# Reshaping a nanobody against a Poribacteria nucleotidyltransferase

The starting design is a 120-residue nanobody that sits against a nucleotidyltransferase from Poribacteria bacterium, using its CDR2 and CDR3 loops and part of its framework. Nothing here is measured: all structures and outcomes are predictions.

Target sequence: MKLADIQKTLAESKDEIRREYKAEIQGIFGSYARGDFHADSDLDLLADFGESASLFDLVGLEEFLEAQFGCKVDVVSRRALRKEVRDAVAKEMVRL

Starting nanobody: QVQLQESGGGLVQAGGSLRLSCAASGSIINLNTNGWYRQAPGKQRELLASIISSNNKIYADSVKDRFTISRDNAKNTVYLQINSLKPEDTAVYYCNSGLGSPSILQPDYWGQGTQVTVSS

Predicted structure:
Amino acid sequence: MKLADIQKTLAESKDEIRREYKAEIQGIFGSYARGDFHADSDLDLLADFGESASLFDLVGLEEFLEAQFGCKVDVVSRRALRKEVRDAVAKEMVRL
Amino acid sequence: QVQLQESGGGLVQAGGSLRLSCAASGSIINLNTNGWYRQAPGKQRELLASIISSNNKIYADSVKDRFTISRDNAKNTVYLQINSLKPEDTAVYYCNSGLGSPSILQPDYWGQGTQVTVSS
């Protein structure tokens, strides 16, 4: 699956993701962003979650996106990362 | 509470290697971020490497060809292999672990640090 197809699907799902999972996806990082992914690679996404979001929202979002893309999806909350790590992720991230 | 203990530091000649270990103990529940940092006297603490998801690792550009982070989940231990050491790598090396919440930053944990000294 090409990076552009992933970006398009995420953009099309933006309102549903916000409504159903209290989240806004900020970007794609990891192997998909670097361009060194394989068929078995995880899709790594950085997201902001609203104040009322729980672990159920995060897991639900991962499962929703896994069904959309047919690969394992790891959603990482931006607020759960230290600033230094957020800055490092931002350098390689493809923004949506 | 989680306690982190670094080990493996010491004095090494330039060009040498060390393997730093960070063992976690206490109330451990799948810590989801693990990182290594260093701080030289008079400088700010800098990120070296982090494991930020099940298989995703981030490295600072200055060390990405020489340092390797890894985790042994059975031992609750995170490692930093530091190769081709230079005098400018002299610093106290700290490990950090955190448990992320989707909505707020949870308290994170730091070790006390291990000194790495690289002689010419």
């Amino acid at each position: 699956m090409k990076l552009a197809d992933i970006q398009k699907t995420l953009a099309e799902s933006k309102d549903e993701i916000r409504r159903e999972y209290k989240a806004e996806i900020q970007g794609i990082f990891g192997s998909y962003a670097r361009g060194d992914f394989h068929a078995d690679s995880d899709l790594d996404l950085l997201a902001d979650f609203g104040e009322s979001a729980s672990l159920f929202d995060l897991v639900g979002l991962e499962e929703f996106l896994e069904a959309q893309f047919g690969c394992k999806v790891d959603v990482v909350s931006r607020r759960a990362l230290r600033k230094e790590v957020r800055d490092a992720v931002a350098k390689e991230m493809v923004r949506l | 509470q989680v306690q982190l203990q670094e080990s493996g530091g010491g004095l090494v000649q330039a060009g040498g290697s060390l393997r730093l270990s960070c063992a976690a103990s206490g109330s451990i529940i799948n810590l989801n971020t693990n990182g290594w940092y260093r701080q030289a006297p008079g400088k700010q603490r800098e990120l070296l490497a982090s494991i930020i998801s099940s298989n995703n690792k981030i490295y600072a550009d200055s060390v990405k060809d020489r340092f390797t982070i890894s985790r042994d989940n059975a031992k609750n231990t995170v490692y930093l292999q530091i190769n081709s050491l230079k005098p400018e790598d002299t610093a106290v090396y700290y490990c950090n672990s955190g448990l992320g919440s989707p909505s707020i930053l949870q308290p994170d944990y730091w070790g006390q640090g291990t000194q790495v000294t690289v002689s010419s």

Numbering runs sequentially along each chain, without an antibody scheme, and residues belong to the binder unless marked as the target's.

In CDR2, Ser50, Ile52 and Ile58 cover a hydrophobic patch of target Phe29, Leu81, Val85, Ala88 and Val89, while Ser54 and Asn56 hydrogen-bond to target Asp74 and Asp44, respectively. In CDR3, Pro102 nestles among target Phe49, Ser54, Leu55 and Leu58. Asp108 forms a salt bridge with target Arg82, which also meets framework residues Tyr37 and Trp110. This design is the first running best.

## 1. p.Ser50Gly, p.Ser53Asp and p.Ile104Pro

Relative to the running best, these replacements seem to strongly disfavor complex formation. Ser50 originally rests against target Val85 and Ser53 against target Asp74, while Ile104 has no consistent partner. The variant cannot be placed reliably. Repulsion between Asp53 and target Asp74 is plausible, but its effect cannot be separated from the others.

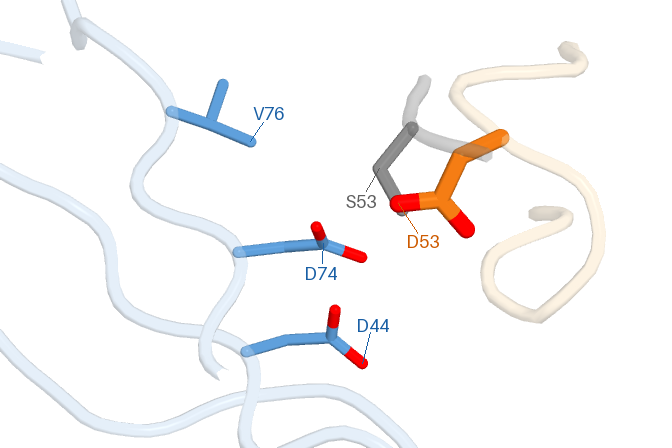
p.Ser53Asp laid onto the earlier pose near target Asp44, Asp74 and Val76, with the old side chain gray, the new one orange and target residues blue. The close-ups each come from a single predicted structure, whose polar contacts are dashed; the description keeps to bonds found in a majority of the models.

## 2. p.Pro102Glu

With p.Pro102Glu, this binder is predicted to grip the target about the same. Glutamate only grazes target Ser54 and Leu55, giving up proline's packing and the backbone hydrogen bond to target Ser77. Ile104 moves against target Phe49 and Ala53, which may compensate. The starting design stays.

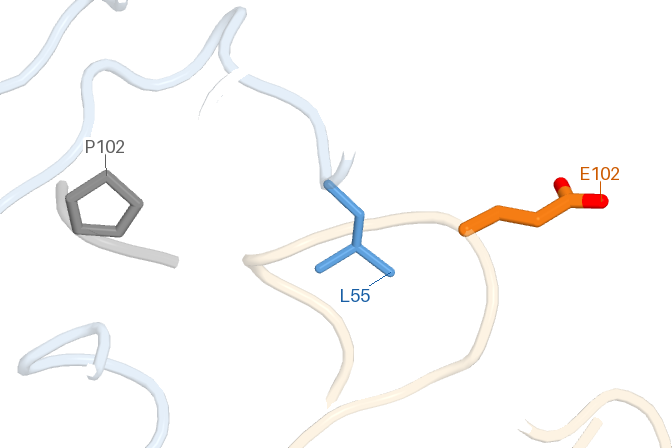
p.Pro102Glu beside target Leu55, with the old binder laid onto the new pose.

## 3. p.Asn56Met

The short version for p.Asn56Met: likely no change. Methionine keeps the contact with target Phe29 and adds target Gly30, but forfeits the hydrogen bond to target Asp44, and Ile52 leaves target Leu81. Gains and losses may cancel, and the replacement is not kept.

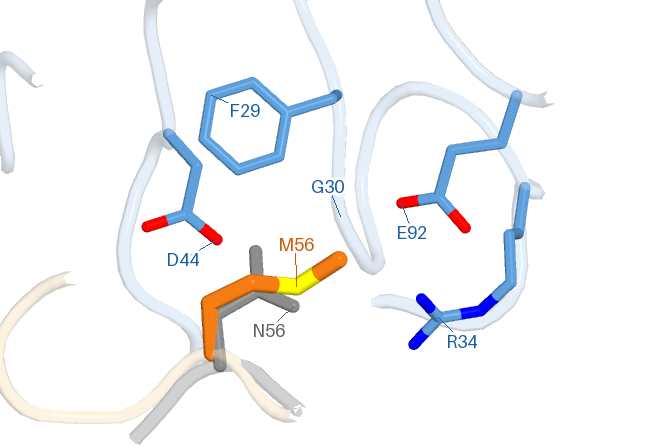
p.Asn56Met near target Phe29, Gly30 and Asp44.

## 4. p.Thr33Arg, p.Asn56Gly and p.Asp108Glu

The predicted outcome of this trio is a large loss of binding. Beforehand, Thr33 in CDR1 brushes target Leu81, Asn56 meets target Phe29 and Asp44, and Asp108 pairs with target Arg82. Afterward, no dependable pose emerges. Arginine adds bulk and charge, glycine removes a side chain, and glutamate lengthens a salt-bridge partner; any could contribute.

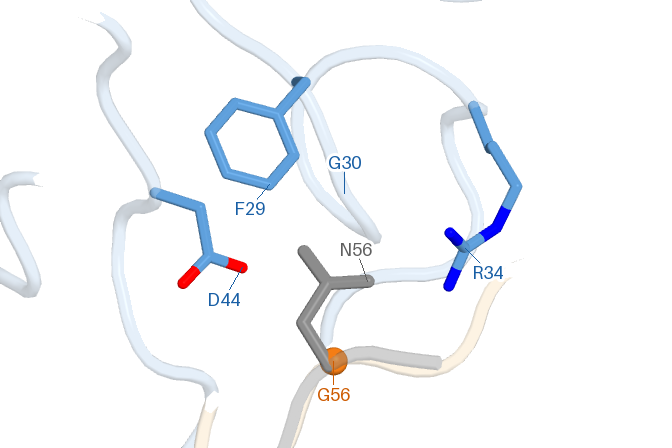
p.Asn56Gly laid onto the earlier pose near target Phe29, Arg34 and Asp44.

## 5. p.Ile52Trp

Relative to the running best, p.Ile52Trp seems to disfavor complex formation. Isoleucine fits against target Phe29 and Leu81, whereas the tryptophan variant has no trustworthy placement. Both residues are hydrophobic, so the difficulty may be the size and shape of the indole ring.

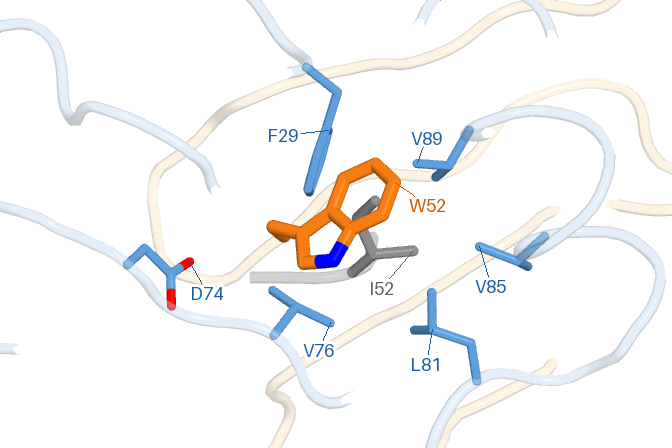
p.Ile52Trp among target Phe29, Val76, Leu81 and Val85.

## 6. p.Thr33Lys, p.Ser50Leu and p.Asp108Lys

With these replacements, the binder is predicted to grip the target far worse. Its position becomes uncertain, leaving only the old contacts as clues. Lys108 reverses the charge facing target Arg82, Lys33 brings charge toward target Leu81, and Leu50 adds bulk by target Val85. None can be singled out.

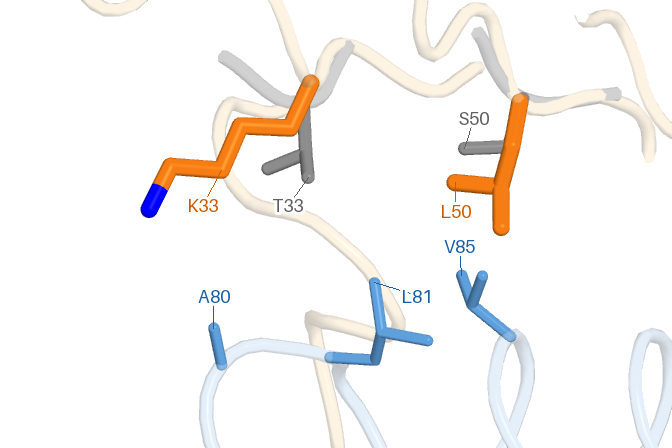
p.Thr33Lys and p.Ser50Leu laid onto the earlier pose near target Ala80, Leu81 and Val85.

## 7. p.Asn55Arg

The short version for p.Asn55Arg: likely better binding. Asparagine in this CDR2 position scarcely reaches target Asp42. Arginine forms salt bridges with target Asp42 and Glu66 and hydrogen-bonds to the backbone of target Val73. Nearby, Ser53 and Asn56 take over from Ser54 in bonding to target Asp74. A long, positive side chain appears to suit this acidic region, and the variant becomes the running best.

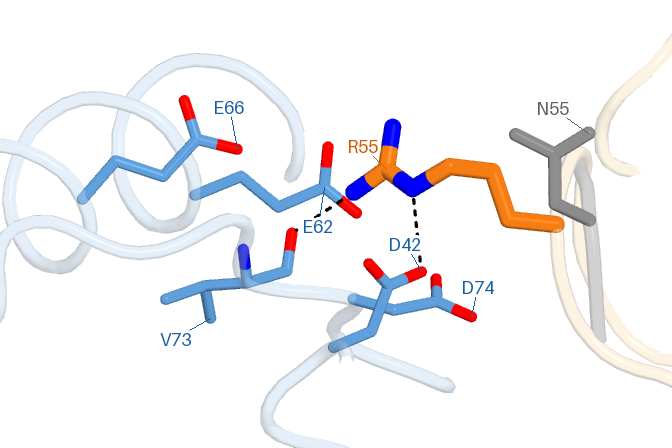
p.Asn55Arg near target Asp42, Glu66 and Val73, with the old binder laid onto the new pose.

## 8. p.Ser103Met

The predicted outcome of p.Ser103Met is no real change in binding. Serine contacts target Glu51; methionine instead settles among target Phe49, Ala53, Ser54, Leu55 and Leu58, its backbone bonding to target Ser77. Pro102 surrenders several of those same contacts, suggesting that one residue merely substitutes for its neighbor. Serine stays.

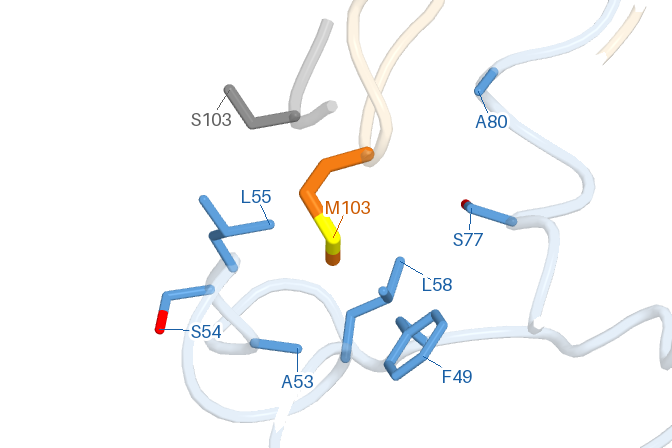
p.Ser103Met near target Phe49, Leu55, Leu58 and Ser77, with the old binder laid onto the new pose.

## 9. p.Pro102Glu with Arg55 present

Relative to the running best, p.Pro102Glu now seems to disfavor complex formation. Proline's packing against target Phe49, Ser54 and Leu55 gives way to a main-chain hydrogen bond with target Leu55. The pose shifts, and Arg55 loses its salt bridge to target Asp42. Ile104 gains no packing this time, which may explain the difference from variant 2.

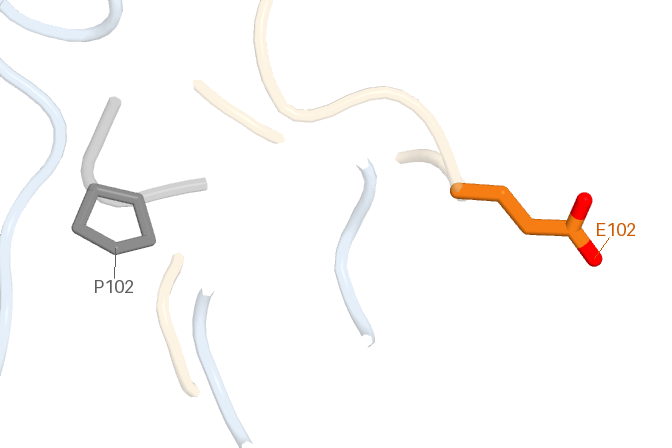
p.Pro102Glu with the old binder laid onto the new pose and no target residue close enough to draw.

## 10. p.Arg55Lys, p.Asn56Asp and p.Ser103Arg

With these replacements, the binder is expected to grip the target worse. Lys55 lacks arginine's salt bridges despite sharing its charge. Asp56 pairs with target Arg34, but loses asparagine's hydrogen bonds and lies near the like charges of target Asp44 and Glu92. Arg103 only skims target Glu51, where serine made a hydrogen bond. Each is a possible cost.

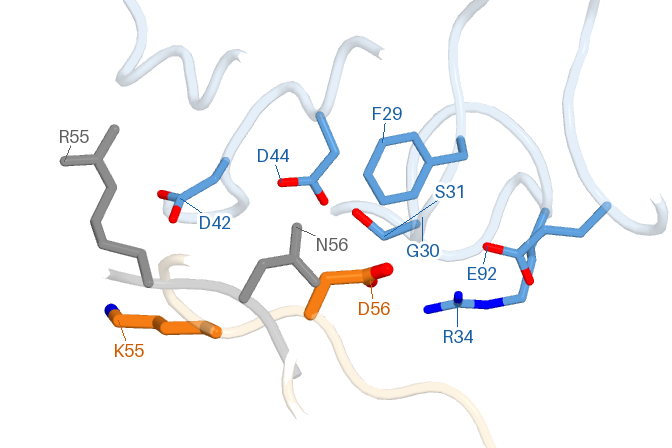
p.Asn56Asp and p.Arg55Lys near target Arg34, Asp42, Asp44 and Glu92.

## 11. p.Ser50Met

The short version for p.Ser50Met: likely much worse binding. Serine sits against target Val85, and with methionine the complex has no convincing arrangement. Crowding could explain this and the leucine result, but the glycine-containing variant also fares badly. Serine's particular size and polarity may matter, although only methionine is tested alone.

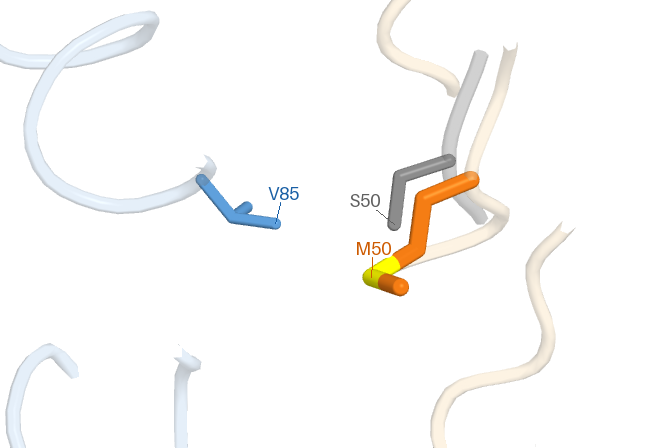
p.Ser50Met beside target Val85.

## 12. p.Gly98Ile

The predicted outcome of p.Gly98Ile is a gain in binding. Glycine at this CDR3 position makes no lasting contact, while isoleucine lies against target Ala80 and Arg82. Thr33 also engages target Leu81 and the backbone of target Ala80, though some CDR2 contacts lapse. Isoleucine probably fills unused space, and an arginine's hydrocarbon stem can offer useful packing surface. This variant, carrying Arg55 and Ile98, becomes the running best.

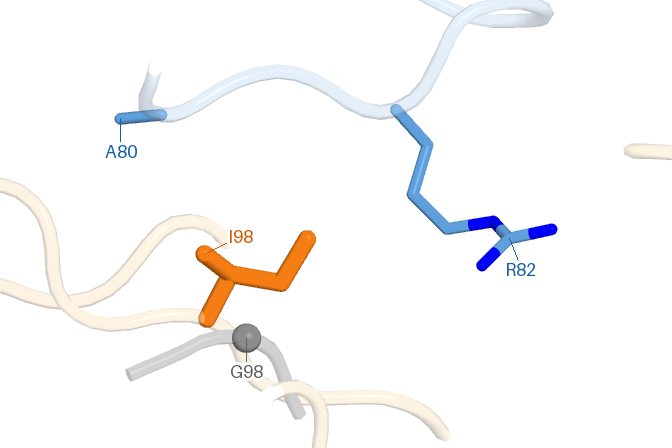
p.Gly98Ile beside target Ala80 and Arg82.

## 13. p.Ile104Leu

Relative to the running best, p.Ile104Leu seems to disfavor complex formation. Ile104 by now leans on target Glu51 and Arg79. Leucine holds neither, and the Pro102 backbone loses its hydrogen bond to target Arg79. Because these side chains are isomers, the difference probably lies in where they branch.

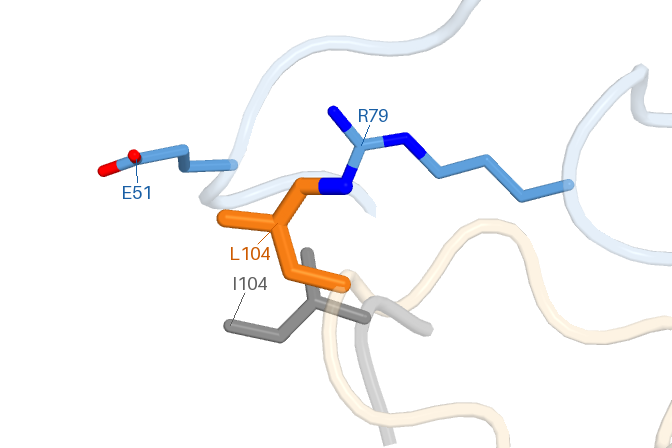
p.Ile104Leu near target Glu51 and Arg79.

## 14. p.Thr33Met

With p.Thr33Met, this binder is predicted to grip the target worse. Methionine contacts target Ala80 and Leu81 but cannot donate threonine's hydrogen bond to the target Ala80 backbone. Ser53 and Ser54 also release target Asp74. A preference for a small, polar residue would fit the earlier arginine and lysine variants too.

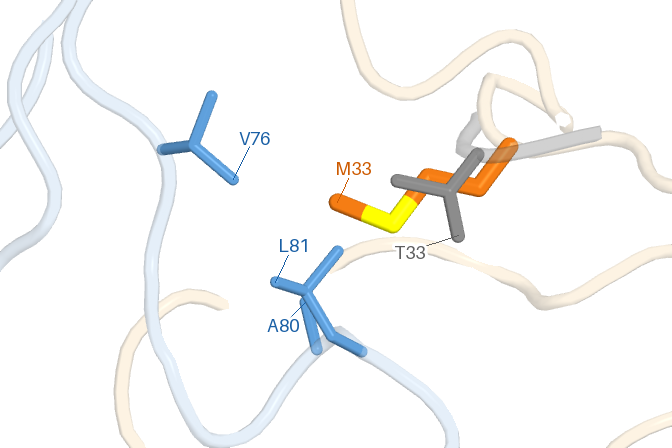
p.Thr33Met near target Val76, Ala80 and Leu81.

## 15. p.Pro102Glu with Arg55 and Ile98 present

The short version for p.Pro102Glu here: likely much worse binding. Proline contacts target Phe49, Ala53, Ser54, Leu55 and Leu58, whereas glutamate finds no stable partner. Ile104 and Gln106 also come away from target Arg79. In all three backgrounds glutamate gives up this largely nonpolar patch, and the cost seems to depend on whether the rest of the loop compensates.

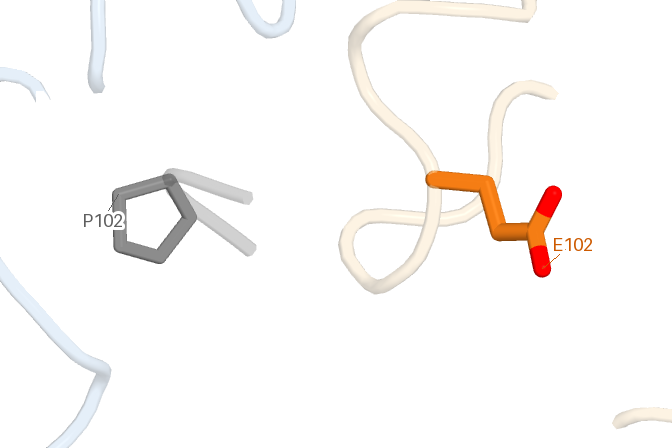
p.Pro102Glu with the old binder laid onto the new pose and no target residue within drawing range.

## 16. p.Gly100Leu, p.Ser101Gly and p.Gln106Val

The predicted outcome of these CDR3 replacements is a loss of binding. Positions 100 and 101 make only glancing contacts before and after, and Val106 loses glutamine's contact with target Arg79. Ile104 gains packing while Ile98 and Pro102 lose some. The loop may be seated less well, though the responsible replacement is unclear.

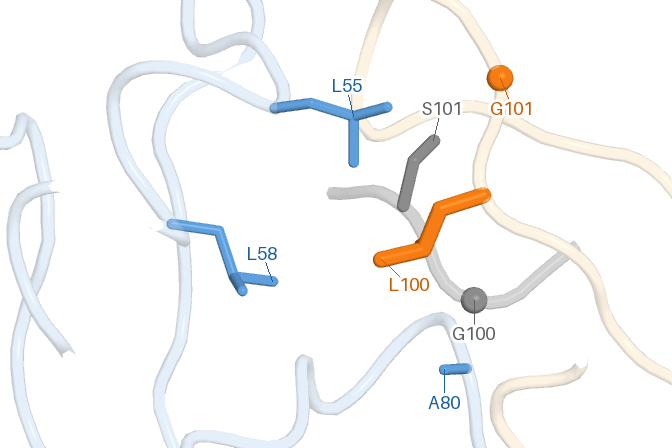
p.Gly100Leu and p.Ser101Gly near target Leu55, Leu58 and Ala80.

## 17. p.Gly100Val

Relative to the running best, p.Gly100Val seems to disfavor complex formation. Like glycine, valine only brushes the surface around target Ala80. Meanwhile Pro102 loses target Leu58, and Ile104 and Gln106 lose target Arg79. Glycine may permit a loop shape that larger residues resist, which would also fit the preceding leucine variant.

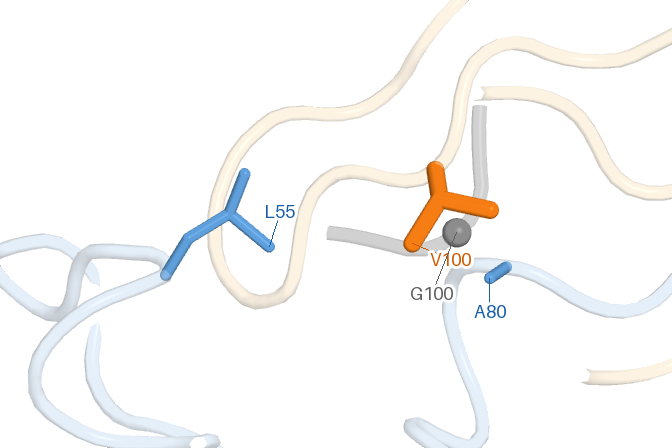
p.Gly100Val near target Leu55 and Ala80.

## 18. p.Ser53Asn, p.Asn56Val and p.Pro102Val

With these replacements, the binder is predicted to grip the target better. Asn53 trades serine's contact with target Asp74 for a light touch on target Val75. Val56 gives up the hydrogen bond to target Asp44 but rests against target Phe29, Asp44 and Asp74. Val102, compact and nonpolar like proline, occupies the same patch, its backbone bond moving from target Arg79 to target Ser77.

The pose shifts: Ile52 gains target Val76 and Val85, and Arg55 pairs with target Glu62, while Thr33 lets go of target Ala80 and Leu81. The benefit may come from this reseating, and no single replacement can be credited. All three enter the running best.

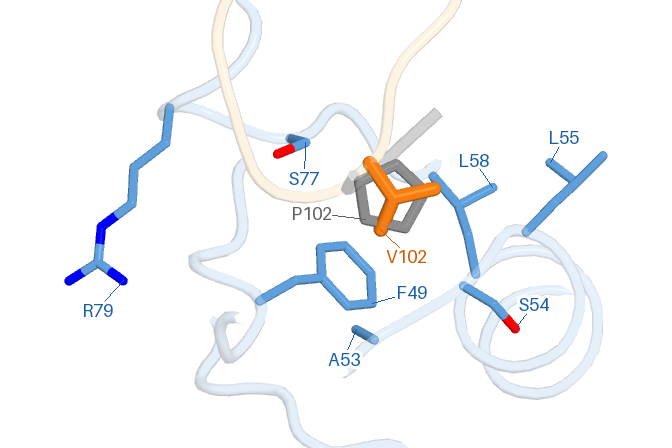
p.Pro102Val near target Phe49, Leu55, Leu58, Ser77 and Arg79.

## 19. p.Ile58Val

The short version for p.Ile58Val: likely no change. The shorter side chain still covers target Ala88 and Val89 but no longer reaches target Glu92, suggesting that this outer contact adds little. Isoleucine stays.

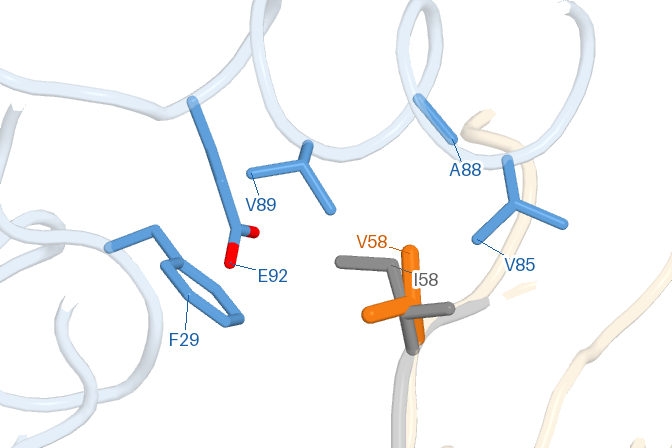
p.Ile58Val near target Ala88, Val89 and Glu92.

## The resulting design

The overall best is variant 18, carrying p.Ser53Asn, p.Asn55Arg, p.Asn56Val, p.Gly98Ile and p.Pro102Val. It is predicted to bind far better than the start, with moderate confidence in the modelled interface.

Final nanobody: QVQLQESGGGLVQAGGSLRLSCAASGSIINLNTNGWYRQAPGKQRELLASIINSRVKIYADSVKDRFTISRDNAKNTVYLQINSLKPEDTAVYYCNSILGSVSILQPDYWGQGTQVTVSS

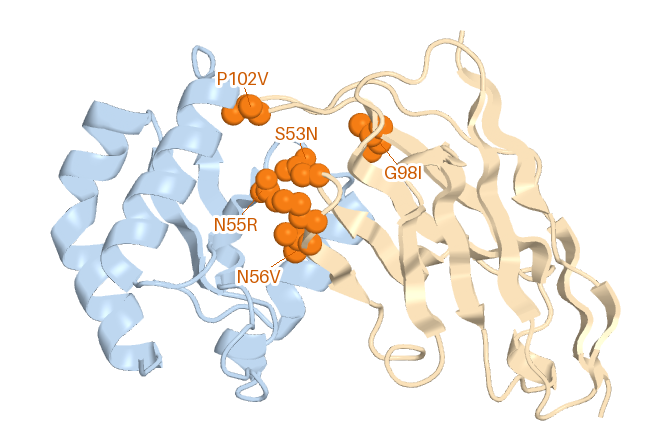
The whole final complex, with the target pale blue, the binder pale orange and side chains that differ from the start as orange spheres.

## What this target wants from a binder

The predictions favor arginine at binder position 55, facing an acidic region where it finally pairs with target Glu62 and Asp74, and a hydrophobic isoleucine at 98 against target Arg82. Each helps as a single replacement. They also favor a compact nonpolar residue, valine or proline, at 102 against target Phe49, Leu55 and Leu58. The advantage of Asn53, Val56 and Val102 is supported only as a set.

The favored interface keeps aliphatic side chains at 52, against target Val76, Leu81 and Val85, and at 58, where isoleucine or valine covers target Ala88 and Val89. Leu47 rests on target Glu84 and Val85, while Tyr37, Leu105, Trp110 and the acidic Asp108 surround target Arg82.

The predictions argue against added bulk at 33, 50, 52 and 100, leucine at 104 and glutamate at 102. More tentatively, because the evidence comes from combined replacements, they discourage acidic residues at 53 and 56 beside the target's aspartates, and a positive charge at 108.